# Fitting a helical minibinder to a putative glyoxalase

The starting design is an 89-residue minibinder that lays its third and fourth helices against a putative glyoxalase/bleomycin resistance protein/dioxygenase from Alphaproteobacteria. All structures and binding outcomes here are computed predictions, not measurements.

Target: MENADSTPEGYNSITPYFSVVDADRLILFLTAAFGACVIRESRYEDNRIQHARLRIGNSIIMLNESSNDYPANTSQMHLFVNDTDVAYERALKLAAVSKMEPNDRPHGDRMAGIKDPCGNIWWIATHRS

Starting binder: GEEEIRKTFKDSVKEVAEEEGLELLGKILKESEDAFEIFKDVVLDQRKAIREAGGDSEESLKELREQIMYFARLLARVGLRDLKEEAAQ

Co-folded model of the target and the binder:
Amino acid sequence: MENADSTPEGYNSITPYFSVVDADRLILFLTAAFGACVIRESRYEDNRIQHARLRIGNSIIMLNESSNDYPANTSQMHLFVNDTDVAYERALKLAAVSKMEPNDRPHGDRMAGIKDPCGNIWWIATHRS
Amino acid sequence: GEEEIRKTFKDSVKEVAEEEGLELLGKILKESEDAFEIFKDVVLDQRKAIREAGGDSEESLKELREQIMYFARLLARVGLRDLKEEAAQ
């Protein structure tokens, strides 16, 4: 019996954590491109994101503004969406860079790849069964 | 619907502009237009999904409005910051 008390409701044991330059821009991108919803945020007095939690689909991610104590990183994420082509086109209009145009994969999924404005790679896919 | 989303967005951007000066309001609105139009479609899709699941409630509509306000304010602040940085060069 895994203890649900150890993991807050709505979270998985693993949660992606992004530390980026210009966290505000990442939030804007994720919100408009992937329909992310900000659940919680806190900011330092200079208005930099200290901590933010976003829901994307059924998953939660976390992010902050990078600093010397919390250096920036880049991540690769695989994201299932309802429509890969729509998500890809939205991302490009929001200044993402294409990594792979939408195409049908041998296993049946439709997949694309983009790099967001903070340098993270998102492999976007729609499962077809 | 769409008219309410657009009004909420514009009011939120104007609020930020009033803090920083109204002469930039037009520039911020113009530069944010593409991002807003994409976001608006996302909000309308989310509203439709909530309605089809039978979940329209005063609380879910309030949360959606707060999401719109948050996005608009953040977009305006980032846009203003970008304009100030361009002017300082």
């Amino acid at each position: 019996m895994e203890n649900a008390d150890s993991t807050p409701e709505g979270y998985n044991s693993i949660t992606p954590y992004f530390s980026v330059v210009d966290a505000d821009r990442l939030i804007l991108f994720l919100t408009a491109a992937f329909g992310a919803c900000v659940i919680r945020e806190s900011r330092y007095e200079d208005n930099r994101i200290q901590h933010a939690r976003l829901r994307i689909g059924n998953s939660i991610i976390m992010l902050n503004e990078s600093s010397n104590d919390y250096p920036a990183n880049t991540s690769q994420m695989h994201l299932f969406v309802n429509d890969t082509d729509v998500a890809y086109e939205r991302a490009l209009k929001l200044a993402a860079v294409s990594k792979m145009e939408p195409n049908d994969r041998p296993h049946g999924d439709r997949m694309a790849g983009i790099k967001d404005p903070c340098g993270n790679i998102w492999w976007i896919a729609t499962h077809r069964s | 619907g769409e008219e309410e989303i657009r009004k909420t967005f514009k009011d939120s951007v104007k609020e930020v502009a009033e803090e920083e000066g109204l002469e930039l309001l037009g520039k911020i609105l113009k530069e944010s237009e593409d991002a807003f139009e994409i976001f608006k479609d996302v909000v309308l899709d989310q509203r439709k999904a909530i309605r089809e699941a039978g979940g329209d409630s005063e609380e879910s509509l309030k949360e959606l409005r707060e999401q719109i306000m948050y996005f608009a304010r953040l977009l305006a602040r980032v846009g203003l910051r970008d304009l100030k940085e361009e002017a300082a060069q």

Helix 4 supplies a hydrophobic center, with F71, L74, L75 and V78 gathered around target L28. At one end, binder Q67 and Y70 meet a target strand carrying C37, V38 and E41. At the other, binder R81 and D82 pair with target D22 and R25. On helix 3, I38 rests near target L94, F39 touches target T31, and D45 forms a salt bridge with target R90.

Each round makes substitutions in the current lead, the best binder so far.

## The patch around target L28

Round 1 makes L74->M, L75->F and D82->E. Both leucines touch target L28, L74 also reaches target D24 and I27, and D82 pairs with target R25. Predicted binding under these substitutions is impaired. E82 keeps the salt bridge and F75 stays on target L28, but M74 leaves that leucine, and binder I38 loses much of its packing. The longer side chains may shift how both helices sit.

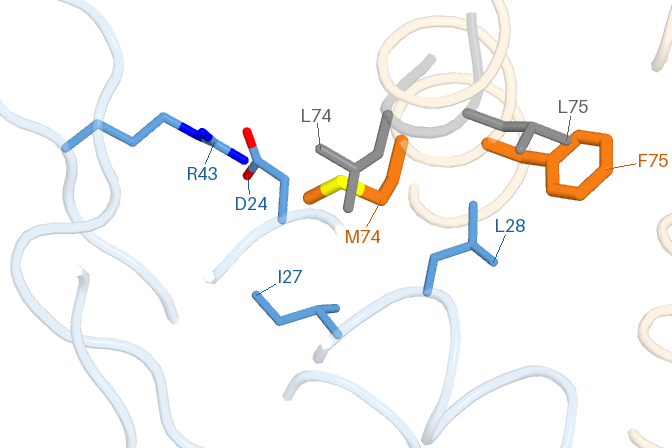
L74->M and L75->F near target D24, I27 and L28, with old side chains gray, new ones orange and target residues blue. In every panel, a dashed line is a polar contact in that particular model; the discussion ignores those that don't recur across predictions.

Round 2 tries I38->E, Q67->N and V78->Y. I38 lies against target A32, R90, K93 and L94, Q67 against target C37, and V78 against target L28. Should these substitutions be made, recognition is expected to deteriorate sharply. No reliable bound arrangement emerges, so there are no new contacts to read. A charge replacing a packed isoleucine and a ring replacing a compact valine are both plausible causes.

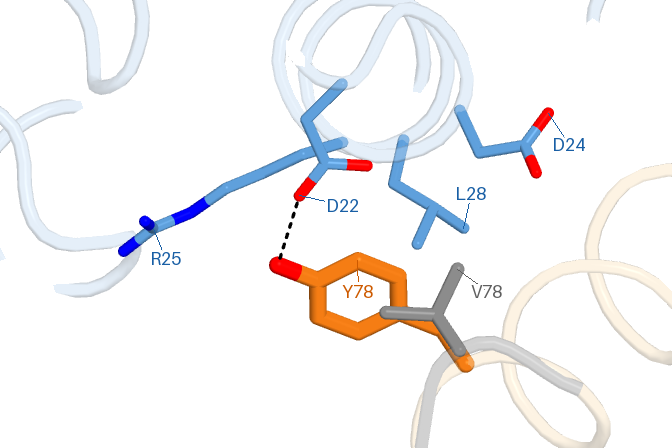
V78->Y beside target D22, D24, R25 and L28.

Round 3 combines V42->L, L75->E and R81->G. V42 only grazes target T31, A32, G35 and R90, L75 touches target L28, and R81 pairs with target D22. Modeling suggests that the binder loses a great deal of affinity. L42 settles against target A32, G35 and R90, but G81 gives up the salt bridge and E75 puts a carboxylate beside target L28. Those costs probably outweigh any added packing.

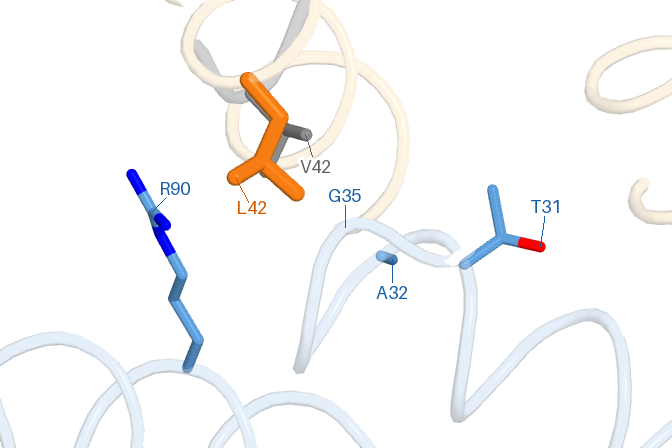
V42->L among target T31, A32, G35 and R90.

## Helix 3 and the target strand

Round 4 makes F39->L and D45->S, replacing the ring on target T31 and the partner of target R90. As for this pair, the binder ends up binding worse in the prediction. L39 hardly reaches target T31, and S45 holds no steady contact. Shortening both side chains seems to leave helix 3 with less to hold.

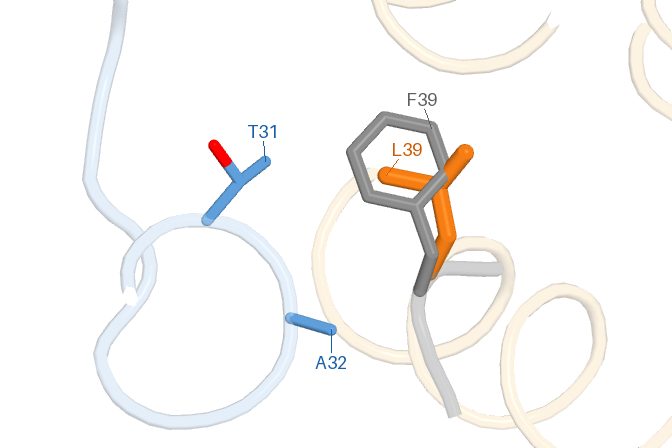
F39->L next to target T31 and A32.

Round 5 brings I38->M, Y70->L and L75->I. I38 spans target A32, R90, K93 and L94, Y70 leans on target V38 and hydrogen bonds to target E41, and L75 meets target L28. Grafting these onto the current lead greatly loosens its modeled grip. M38 drops target A32, L70 drops target E41, and I75 keeps its contact. Leucine has neither tyrosine's reach nor its hydroxyl, which may explain part of the loss.

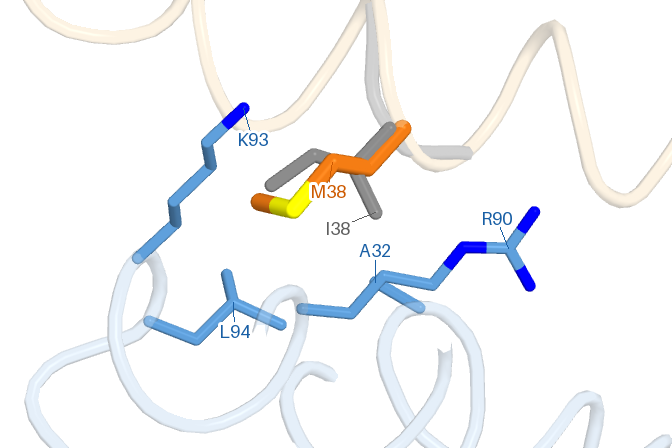
I38->M with target A32, R90, K93 and L94.

Round 6 tests F39->Y, Q67->L and L75->I, whose original side chains touch target T31, C37 and L28, respectively. Computed binding under this set is severely impaired. Y39 moves to target L94, L67 leaves the strand, and I75 stays on target L28. Binder Q46 also loses its hydrogen bond to the backbone of target G35, suggesting that helix 3 has shifted.

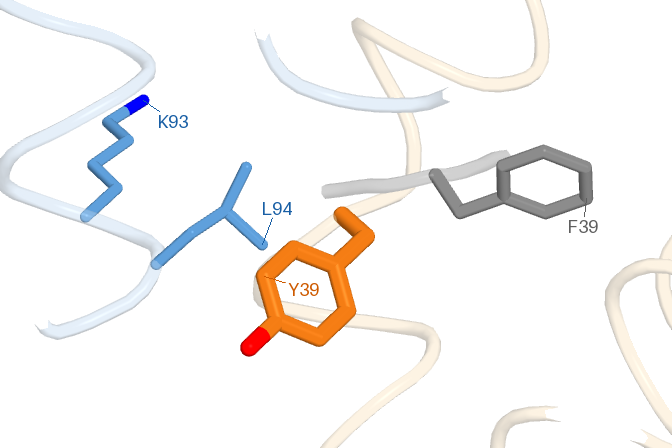
F39->Y near target K93 and L94, with the old binder laid onto the new pose.

## Target T31 and the acidic edge

Round 7 pairs V42->A with R81->H. V42 skims the surface around target T31 and A32, while R81 bridges to target D22 near the like charge of target R25. Should both be made, predicted recognition falls steeply. A42 merely brushes target R90, H81 has no steady partner, and binder Q46 loses its hydrogen bond. Histidine, shorter and mostly neutral, is probably a poor stand-in for arginine here.

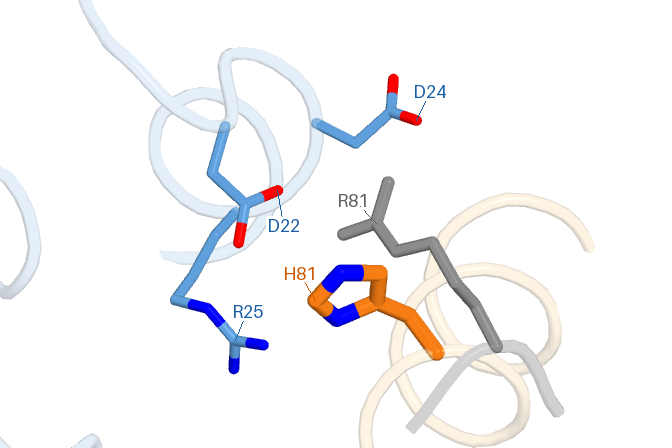
R81->H beside target D22, D24 and R25.

Round 8 pairs V42->T with L74->D. V42 sits loosely near target T31, and L74 covers target D24, I27 and L28. Modeling suggests that the binder gains affinity, and both substitutions enter the current lead.

T42 now rests on target T31. D74 touches target L28 and hydrogen bonds to its backbone, although it sits near the like charge of target D24. Binder R77 gains a salt bridge to that aspartate, binder Q67 gains a hydrogen bond to the backbone of target V38, and binder I38 keeps only target L94. Threonine retains valine's size and branching while adding a hydroxyl, which may suit this partly polar spot, but this round alone cannot divide the credit.

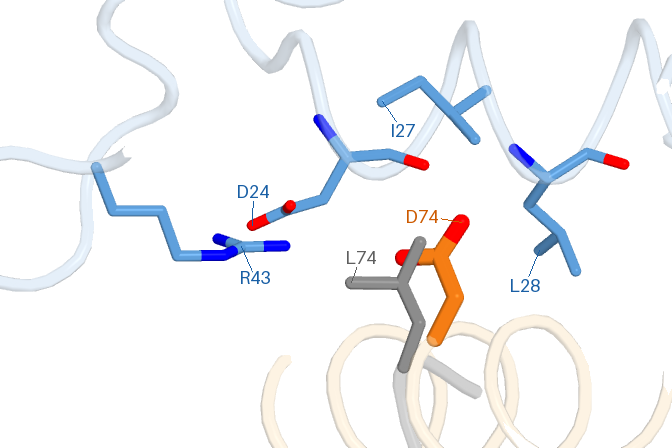
L74->D with target D24, I27, L28 and R43.

Round 9 makes D11->E and D74->L. D11, on helix 1, has no steady target contact, and D74 bonds to the backbone of target L28. As for these substitutions, the binder is predicted to bind about as well as before, and the current lead stays. L74 again covers target D24, I27 and L28, and binder I38 recovers its packing, while binder R77 loses its salt bridge. Leucine and aspartate seem to offer comparable trades, pointing to T42 as the likelier source of the previous gain.

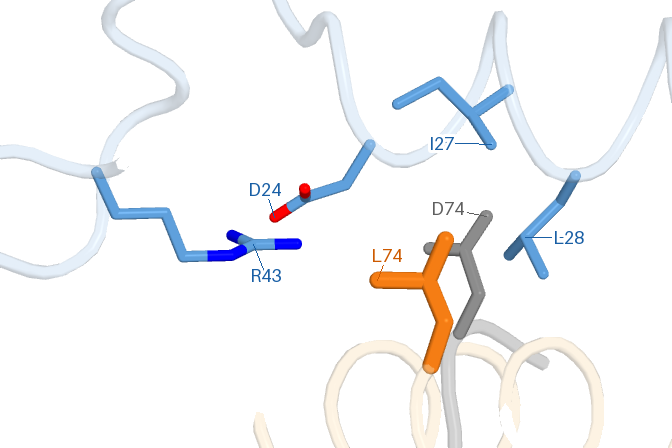
D74->L with target D24, I27, L28 and R43.

Round 10 combines D11->E with Q46->M. D11 is off the interface, and Q46 now only brushes target T31 and A36. Adding these to the current lead greatly weakens its predicted grip. E11 finds no partner, M46 grazes target T31, and binder R77 loses its bridge to target D24. That bridge also vanishes in round 9 without a net penalty, so the contacts do not explain the drop.

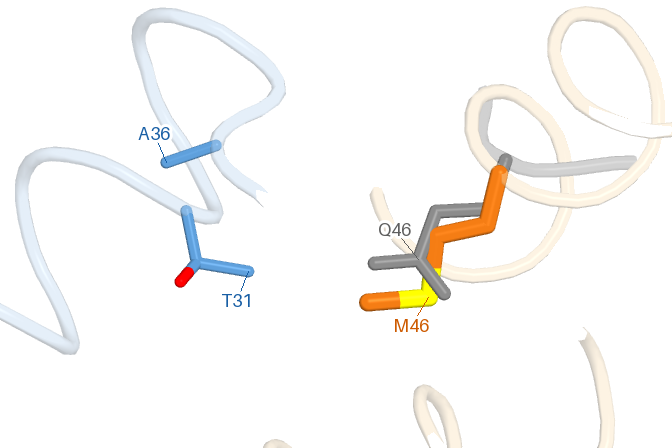
Q46->M near target T31 and A36.

## Target R90 and the face of helix 4

Round 11 tries I38->V, D41->K and V78->F. I38 touches target L94, D41 lies against target R90, and V78 fits among target D24, R25 and L28. Predicted binding under this trio is badly impaired, and the binder cannot be placed with confidence. Lysine may repel target R90, and phenylalanine may overfill the valine's site.

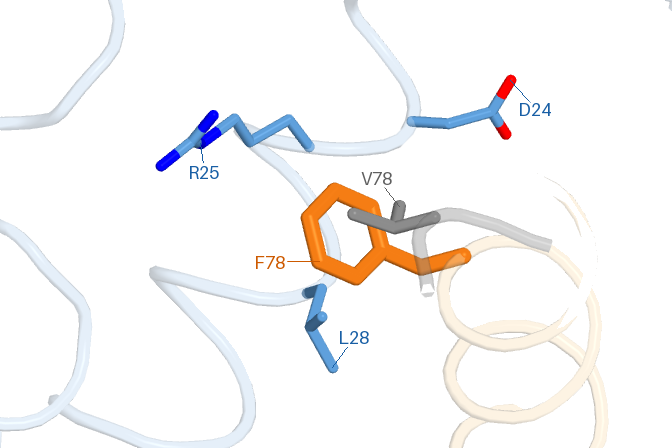
V78->F beside target D24, R25 and L28.

Round 12 makes D45->L, Q67->Y and Y70->F. D45 pairs with target R90, Q67 touches target C37 and bonds to the backbone of target V38, and Y70 leans on that valine. Should these be made, recognition is expected to worsen greatly. L45 still touches target R90, Y67 meets target T31 and C37, and F70 stays on target V38. However, the backbone hydrogen bond is gone, as are the salt bridges from binder positions 45 and 77. Packing alone apparently cannot replace them all.

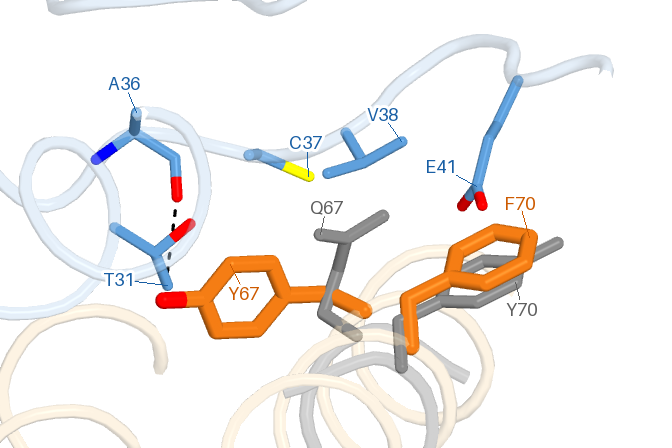
Q67->Y and Y70->F with target T31, C37, V38 and E41.

Round 13 brings D41->Q and R77->W. D41 rests on target R90, and R77 pairs with target D24 close to target R43. Modeling suggests a large loss of affinity. Q41 keeps its contact and W77 hydrogen bonds to target D24, but binder D74 and V78 lose packing on target L28 and R25, respectively. The bulky indole may disturb its neighbors, and both substitutions remove a complementary charge.

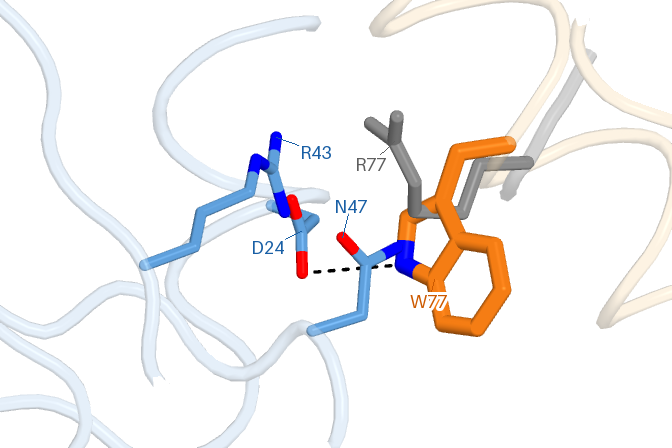
R77->W among target D24, R43 and N47.

Round 14 tests V78->I and R81->Y. V78 sits against target D24, R25 and L28, while R81 now bridges to target D22 and D24. As for this pair, the binder ends up with far worse predicted binding and no dependable placement. Losing the positive charge beside those aspartates is a likely cause, consistent with rounds 3 and 7, though the larger isoleucine may contribute.

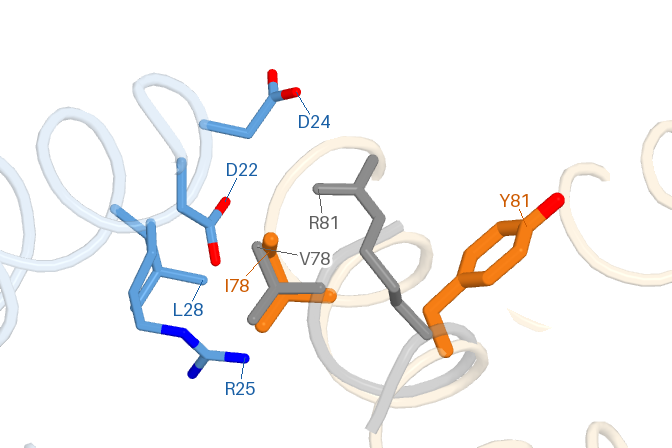
V78->I and R81->Y near target D22, D24, R25 and L28.

Round 15 makes D41->P, F71->L and L75->A. D41 touches target R90, F71 spans target L28, T31 and A32, and L75 adjoins target L28. Grafting these onto the current lead drastically loosens its computed grip. All the new residues scarcely reach the target, and binder F39 takes up contacts with target L28, A32 and L94. The smaller side chains probably hollow out the hydrophobic center, while proline may distort helix 3.

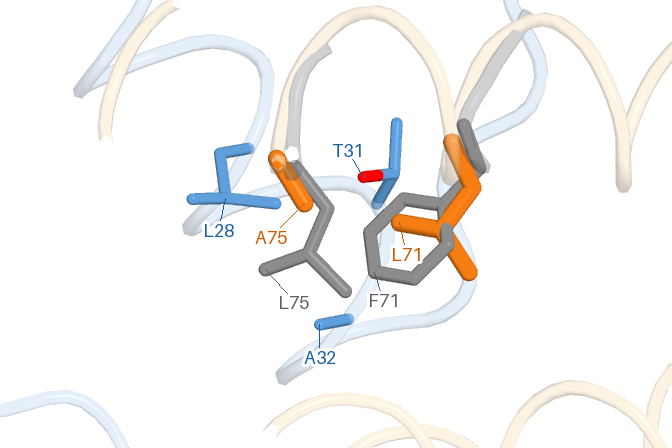
F71->L and L75->A facing target L28, T31 and A32.

Round 16 combines D41->A, D45->Q and L75->Y. Both aspartates engage target R90, and L75 touches target L28. Modeled binding under these substitutions is strongly impaired. A41 loses contact, Q45 hydrogen bonds to target R90, Y75 stays on target L28, and binder I38 leaves target L94. Neutralizing both acids may be costly, or the tyrosine may crowd the center.

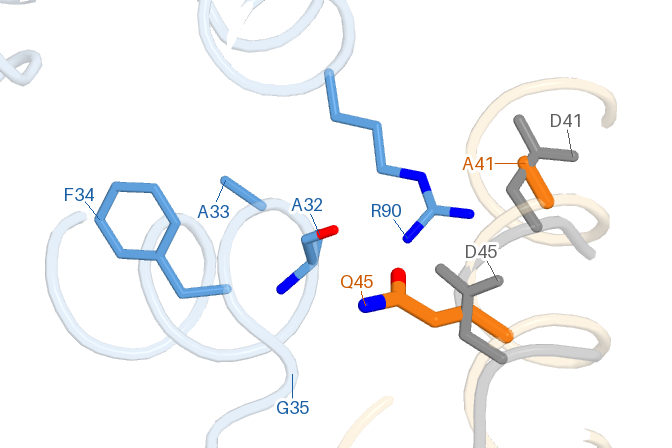
D45->Q and D41->A near target A32, G35 and R90.

## The central patch and its rim

Round 17 makes K27->E, Q46->M and D74->L. K27, on binder helix 2, has no steady target contact, Q46 skims target T31 and A36, and D74 bonds to the backbone of target L28. Should these be made, predicted recognition improves, and all three pass into the current lead.

L74 covers target D24, I27 and L28, and this time binder R77 keeps its salt bridge. Having both, without an acid beside target D24, may be the advantage. E27 makes no steady contact and M46 only grazes target T31, so their roles are unclear. Since Q46->M also appears in round 10 and D74->L in round 9, neither guarantees a gain.

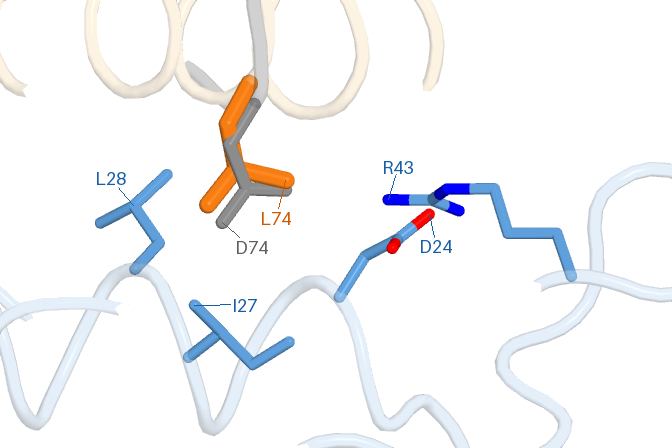
D74->L against target D24, I27 and L28.

Round 18 tries I38->V and V78->L. I38 touches target L94, and V78 contacts target D24, R25 and L28. Modeling suggests that affinity drops a long way. Binder V38 actually reaches more of the target, adding A32, R90 and K93, but L78 loses target R25 and binder F71 loses target T31. Helix 3 may be gaining contact at the expense of the fit of helix 4.

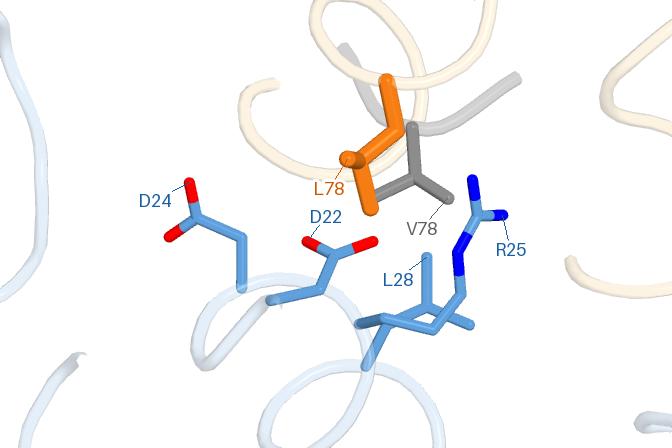
V78->L beside target D22, D24, R25 and L28.

Round 19 makes S12->T, D45->S and I50->T. Only D45 has a steady target contact, its salt bridge with R90. As for this set, the binder ends up with about the same predicted binding, and the current lead stays. Neither threonine engages the target, while S45 hydrogen bonds to target R90. That bond, absent in round 4, may be enough while binder D41 remains nearby.

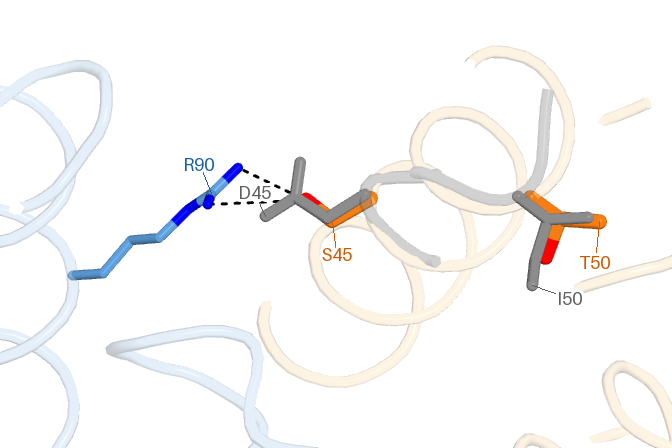
D45->S and I50->T shown with target R90.

## The whole interface

The best design is the one from round 17. It differs from the start by K27->E, V42->T and Q46->M, with position 74 back to leucine. It is predicted to bind far better than the starting design, and its interface is modeled with confidence.

Final binder: GEEEIRKTFKDSVKEVAEEEGLELLGEILKESEDAFEIFKDTVLDMRKAIREAGGDSEESLKELREQIMYFARLLARVGLRDLKEEAAQ

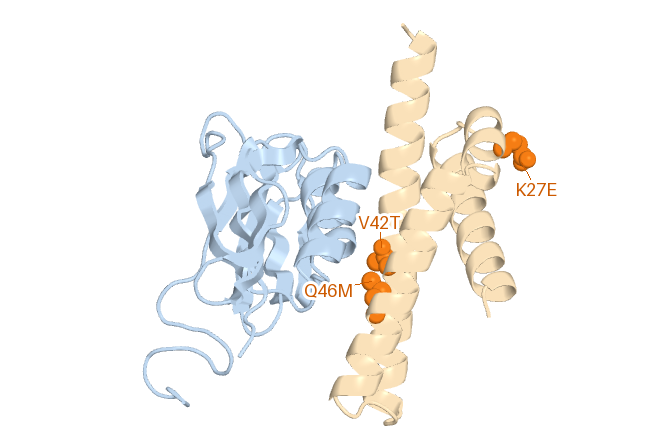
The final complex, with the target pale blue, the binder pale orange and side chains that differ from the start as orange spheres.

Because the substitutions come in groups, the preferences of single positions are inferences. The predictions favor a closely fitted hydrophobic center on target L28, with binder F71 as its aromatic residue, leucine at 75 and a compact valine at 78. Binder position 74 accepts leucine or aspartate. Around that center they favor complementary polar groups: binder R77 and R81 facing target D24 and D22, an acid at 82 facing target R25, and binder Q67 and Y70 hydrogen bonding to the target strand.

On helix 3, the predictions favor isoleucine at 38 against target L94, threonine at 42 against target T31 and A32, and aspartates at 41 and 45 beside target R90, although serine can serve at 45. They disfavor combinations that enlarge binder V78, replace L75, remove either arginine, or exchange the polar groups along the strand for packing alone. Even substitutions that look conservative deserve caution here, since added contact at the rim often comes with weaker predicted binding.